# Pairing a minibinder with a strand edge on molybdopterin synthase

An exposed β-strand edge offers a binder backbone hydrogen bonds, but making them means displacing water and accommodating the side chains on either side. The molybdopterin synthase catalytic subunit from Actinomycetes posed this problem, with hydrophobic and charged residues surrounding the strand.

Target sequence: MATDQNPATIVHAAVSSVPIDADTAWTAVETDTTGAVVTFGGVVRNHDGGRDVTRLTYTAHPTANATMRELAEQVASRHPGTRLWVAHRIGELAIGDSALIAAAASSHRGEAFDACRDLVETVKHGIPVWKEQFFADGDTEWVGSA

Starting 77-residue minibinder: DEELRAYLKEIALDAARGHLGWEEFSDDEVEVSIEKLEANPESVFATVFVRNPDGEEARIQIFIENGIIYVRLKEPI

Co-folded model of the target and the binder:
């Protein structure tokens, strides 16, 4: 019996200069056939190396939006029947802001978990962004790429 | 309800294997406990704690409404 599957849908894949949040992502990916939605959030923390971090900035290579779409297309090719949403925040972030949001929707939760994990790993390793951290004592530090 | 709690633990273990990469551990090796559960006829919200034999821990938020399972995972960056 031939299996009739819809191709994966990339609902959103971009670098964002404005705040991102998981509620936007999961609302965007669900449809009438959705059985599960999995979201992942990478969140800014208040400590690095025992020092209080007050804020951080993400800077993106000029190709970052195009790269994000290419990465999402790679993930989509591996996960038919899913709907995918991913964004990486750039610019200045405060403690508690989300730097990375990924979401995957599918008919079954196993498929959604697999797709979301793949999306997060693929983007984290491939997206050309880097962060600069600002500490409470006034120092700054560049941290290697995401 | 005992059946609901078992279902929520199953979902959390699936998330641990599928997203946290804990495939090397059997379900018996992962500590699973429900820390928060709010259930009514229309929706379920739960926070499920998991810990593996290596001492790694996570809290998995599960929301079920209209037959759809929503799972949220967070990590510091």

All structures were computed, and every change in binding was a model's judgment of the interface rather than a measurement.

The binder's fourth strand, from Ile69 to Ile77, paired with the target's Gly35 to Val43. Its first helix lay against target Arg109, Phe113 and Arg117. Each trial edited the incumbent, the best design up to that point.

## The helix face and the paired strand

The first trial changed Ile11, which rested against target Arg109 from the binder's first helix, to Tyr. The edit left a much weaker predicted binder. No reliable bound arrangement emerged, perhaps because the ring was too large to fit between the helices.

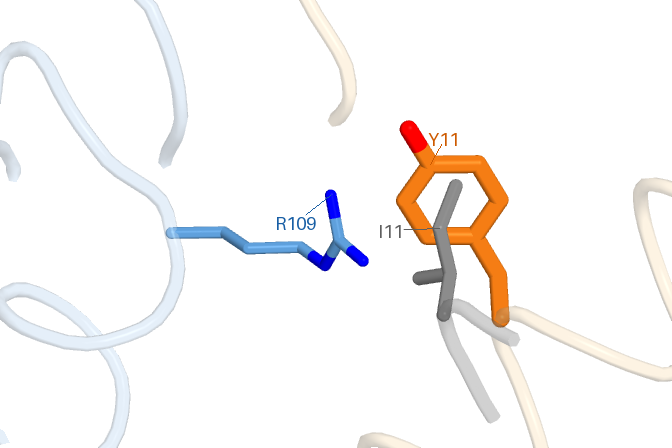
Ile11 to Tyr beside target Arg109, with the old side chain gray, the new one orange and target residues blue. In every panel, a dashed line is a polar contact in that particular model; the discussion ignores those that don't recur across predictions.

Lys74, on the fourth strand, only grazed target Gly41 and Val43 and was changed to Glu. This was beneficial for predicted binding, and the variant became the incumbent. Glu74 settled against Val43, and its negative charge probably suited the nearby target Arg45 better.

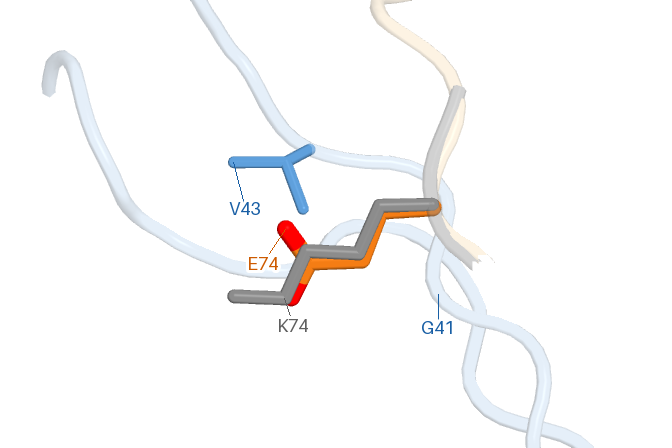
Lys74 to Glu, with target Gly41 and Val43.

Ile69 to Thr was combined with Ile77 to Val. Ile69 paired with the backbone of target Gly35 and Val37, while Ile77 paired with Val43 and touched Gly42, Val44, Tyr58 and Ala99. The modelled bond was stronger than in the incumbent, and both edits were carried forward. The pairing persisted, and Val77 lost Tyr58 but gained a backbone hydrogen bond to target Lys131. The smaller terminal residue may have seated better, although neither edit was tested alone.

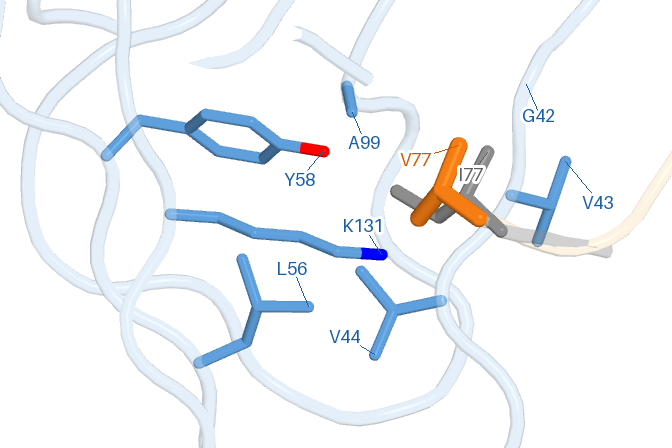
Ile77 to Val among target Gly42, Val43, Val44, Tyr58, Ala99 and Lys131.

His19 to Phe came with Leu73 to Pro. His19, in the helix, touched target Phe40, Cys116 and Arg117 and hydrogen-bonded to the Arg117 backbone, while Leu73 paired with Thr39 and Gly41. The edits left a far weaker predicted binder. Phe19 kept the packing without the hydrogen bond, and Pro73 lost the pairing. Proline lacks an amide hydrogen, making it the likelier, though unproven, cause.

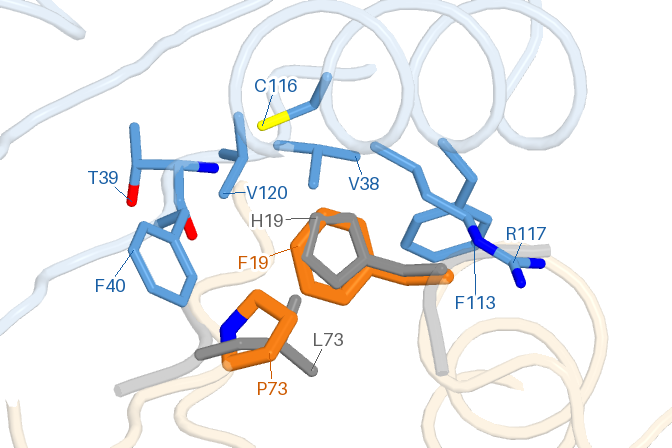
His19 to Phe and Leu73 to Pro, near target Thr39, Phe40, Cys116 and Arg117.

Helix residue Glu10, which only brushed target Arg109 in the incumbent, was changed to Tyr. This was very harmful to predicted binding. Tyr10 made equally little contact, so the contacts did not explain the loss, although removing an acid near arginine may have mattered.

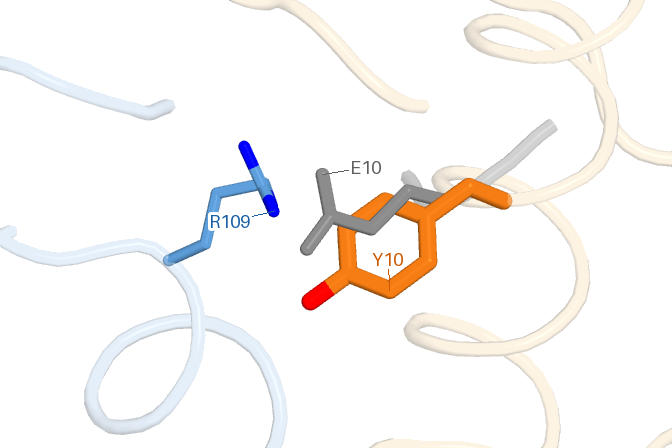
Glu10 to Tyr beside target Arg109.

## Along the fourth strand

Leu73, paired with target Thr39 and Gly41, was shortened to Ala. The modelled bond was much weaker than in the incumbent. The pairing survived, but binder His19 shifted from target Arg117 toward Val38 and Phe113. Leucine had probably filled hydrophobic space that a methyl group could not.

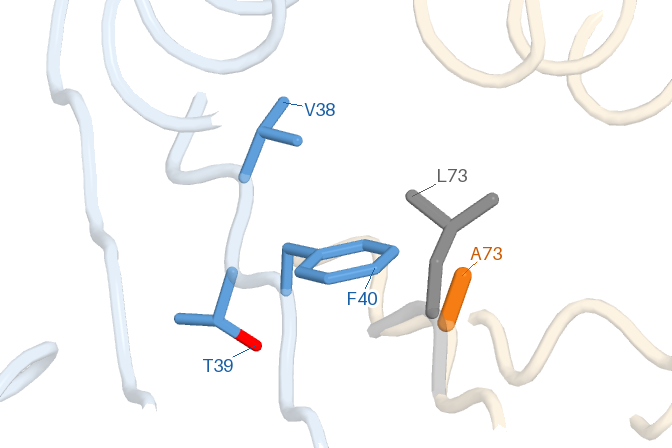
Leu73 to Ala, with target Val38, Thr39 and Phe40.

Ile68, which lay against target Glu30, was changed to Glu. This left a weaker predicted binder. Glu68 also reached Thr34 but sat close to the like charge of Glu30, which lost its hydrogen bond with binder Tyr70. Repulsion was the probable cause.

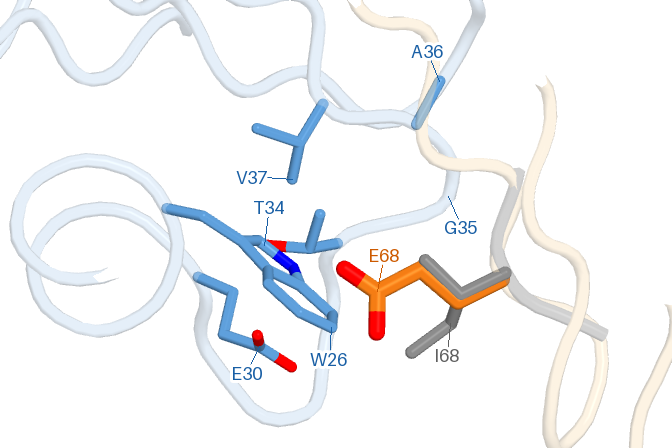
Ile68 to Glu, near target Trp26, Glu30 and Thr34.

Thr69 to His accompanied Val71 to Leu. Thr69 paired with target Gly35 and Val37, and Val71 paired with Val37 and Thr39 while touching Phe113. Together the edits were very harmful to predicted binding. The pairing held, but binder Ile11 and Asp14 lost their packing on target Arg109 and Phe113, respectively. Either larger side chain might have displaced the helix.

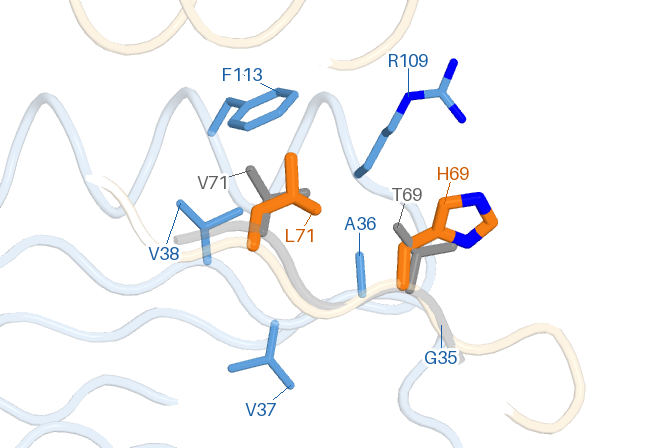
Val71 to Leu and Thr69 to His, near target Gly35, Val37, Arg109 and Phe113.

Glu75 was changed to Asn. It had paired with target Gly41 and Val43, touched Phe40 and formed a salt bridge with Lys124. The variant's computed bond was weaker than the incumbent's. Asn75 kept everything except the salt bridge, suggesting that the charge contributed.

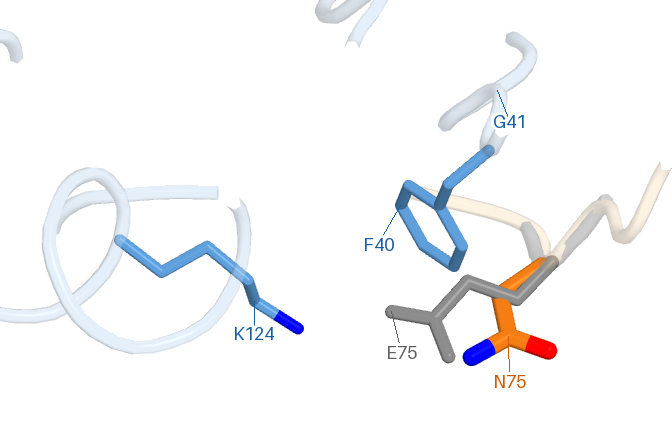
Glu75 to Asn, with target Phe40, Gly41 and Lys124.

Glu74, which in the incumbent touched target Val43 and formed a salt bridge with Arg45, was changed to Leu. This left a far weaker predicted binder. Leu74 touched only Gly41, and binder Arg72 lost its salt bridge with target Asp23. Hydrophobic bulk apparently could not replace the acid.

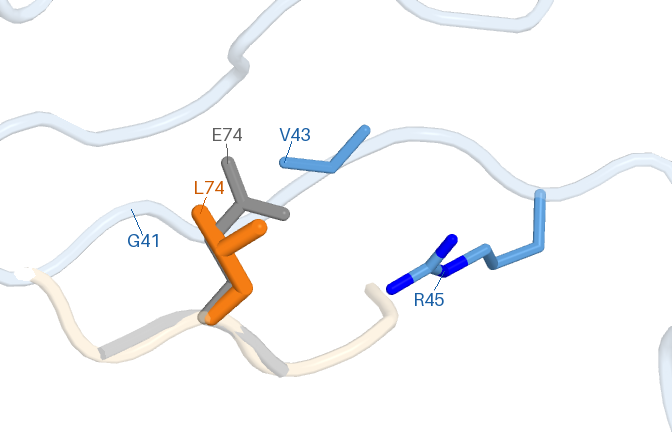
Glu74 to Leu, with target Gly41, Val43 and Arg45.

Leu73, with its backbone bonds to target Thr39 and Gly41, was enlarged to Phe. This was essentially inconsequential for predicted binding, and Leu was retained. Phe73 kept the pairing and added contacts with target Val38, Phe40 and Phe113. Either large hydrophobic residue seemed to fill the space adequately.

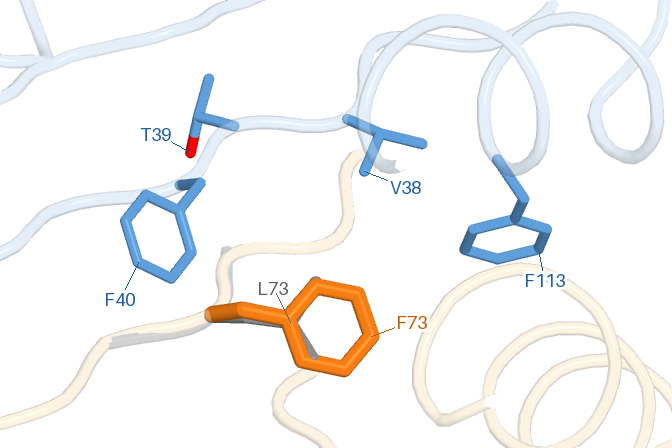
Leu73 to Phe among target Val38, Thr39, Phe40 and Phe113.

Leu73 to Glu was combined with Glu74 to Asp, altering both the residue paired with target Thr39 and Gly41 and the partner of Val43 and Arg45. The predicted bond was much weaker than in the incumbent. The model could not place the binder with confidence. Burying an acid among hydrophobic residues or shortening the reach toward Arg45 could each have contributed.

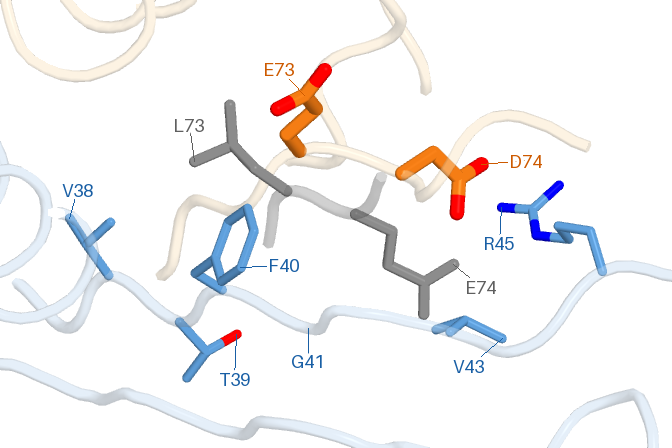
Leu73 to Glu and Glu74 to Asp, overlaid on the incumbent's pose near target Val38, Phe40, Val43 and Arg45.

## The helix, its loop and the neighboring strand

Ile11 to Val came with Arg72 to Gln. Ile11 rested on target Arg109, and Arg72 formed a salt bridge with target Asp23. The edits left a weaker predicted binder. Val11 still touched Arg109, whereas Gln72 only skimmed Ala22, Trp26 and Thr39. The missing salt bridge was a plausible cause but was not isolated.

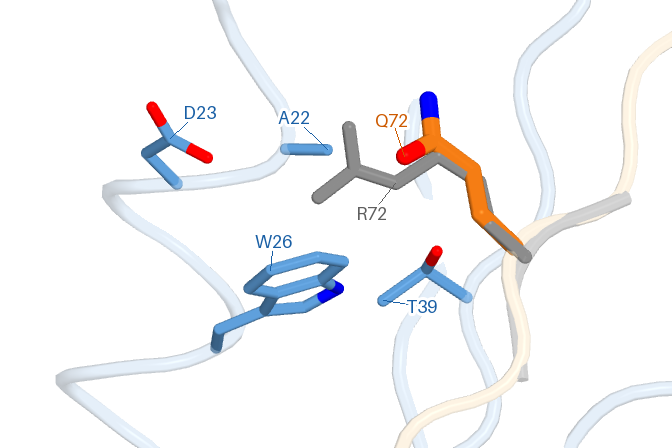
Arg72 to Gln, with target Ala22, Asp23, Trp26 and Thr39.

Gly21, in the loop after the helix, scarcely reached target Arg117 and was changed to Leu. This was harmful to predicted binding. Leu21 lay against Arg117, which lost its salt bridge with binder Glu23 and its hydrogen bond with binder His19. The added side chain may have crowded the arginine or strained the loop.

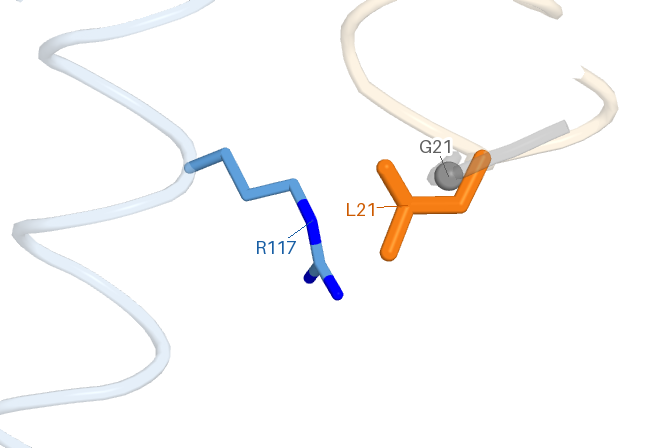
Gly21 to Leu beside target Arg117.

Ala15 to Phe was combined with Gly21 to Tyr. Ala15 sat against target Phe113, and Gly21 lay at the fringe of Arg117. The modelled bond was far weaker than in the incumbent. No dependable complex was obtained, possibly because one or both rings lacked room.

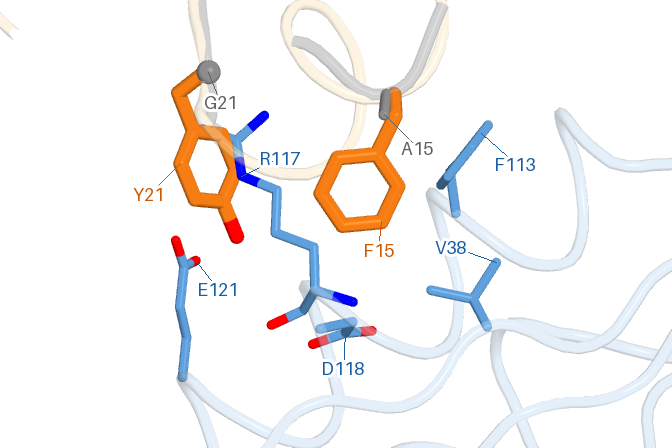
Gly21 to Tyr and Ala15 to Phe, overlaid on the incumbent's pose near target Val38, Phe113 and Arg117.

His19, which touched target Phe40, Cys116 and Arg117 and hydrogen-bonded to the Arg117 backbone, was changed to Val. This left a stronger predicted binder, which became the incumbent. Val19 traded those contacts for Phe113, while binder Val71 and Arg72 gained target Val38 and Trp26, respectively. A compact nonpolar residue probably suited this hydrophobic patch better, and the hydrogen bond appeared dispensable.

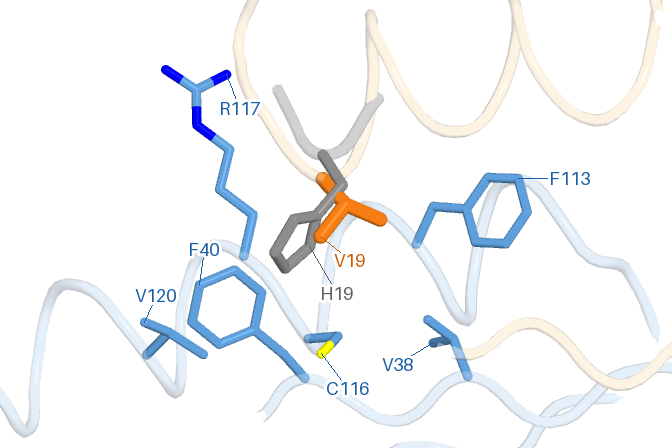
His19 to Val among target Val38, Phe40, Phe113, Cys116 and Arg117.

Ile11 to Arg accompanied Glu74 to Gln. Ile11 touched target Arg109, and Glu74 engaged Val43 and Arg45. The combination was very harmful to predicted binding. Arg11 put a positive charge beside Arg109, which lost its salt bridge with binder Glu10, while Gln74 kept Val43 but formed no salt bridge with Arg45. Either electrostatic change could have been responsible.

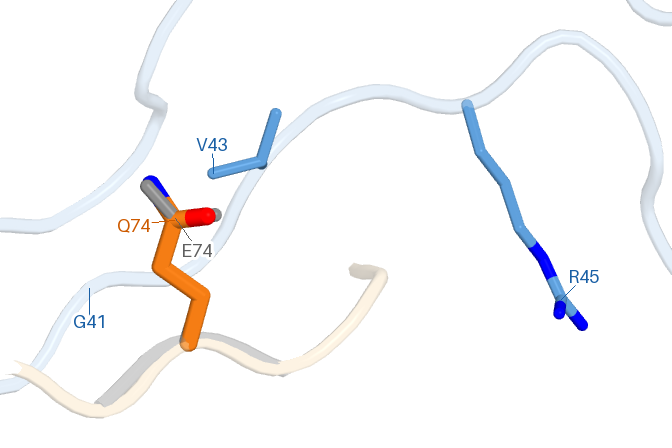
Glu74 to Gln, with target Gly41, Val43 and Arg45.

## The interface as a whole

The best design carried His19 to Val, Ile69 to Thr, Lys74 to Glu and Ile77 to Val. It had a confidently modelled interface and was predicted to bind far better than the start.

Final sequence: DEELRAYLKEIALDAARGVLGWEEFSDDEVEVSIEKLEANPESVFATVFVRNPDGEEARIQIFIENGITYVRLEEPV

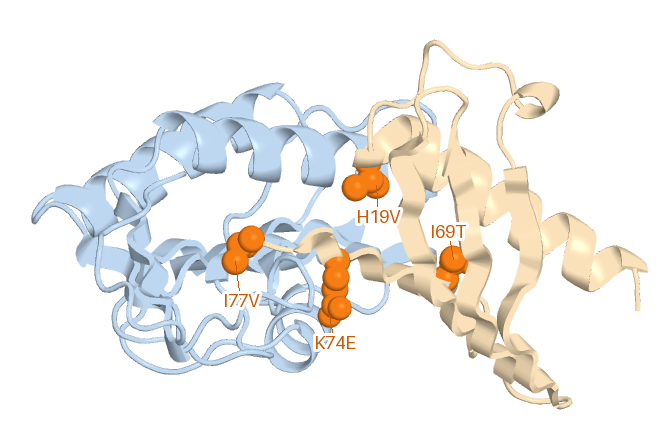
The final complex, with the target pale blue, the binder pale orange and side chains that differ from the start as orange spheres.

The predictions favored unbroken backbone pairing through binder positions 69, 71, 73, 75 and 77, with a large hydrophobic residue at 73. They favored compact nonpolar residues at 11, 15, 19 and 71 against target Arg109 and Phe113, and glycine at 21, although the evidence for 11, 15 and 71 came partly or wholly from combined edits.

Around that core they favored complementary charges: acids at 10 and 14 for target Arg109, at 23 for Arg117, at 74 for Arg45 and at 75 for Lys124, with Arg72 facing target Asp23. They disfavored an acid beside target Glu30, loss of the acids at 74 and 75, and aromatic rings at 10 and 11. On less direct evidence, they also argued against a positive charge beside Arg109 and against proline or an acid at 73.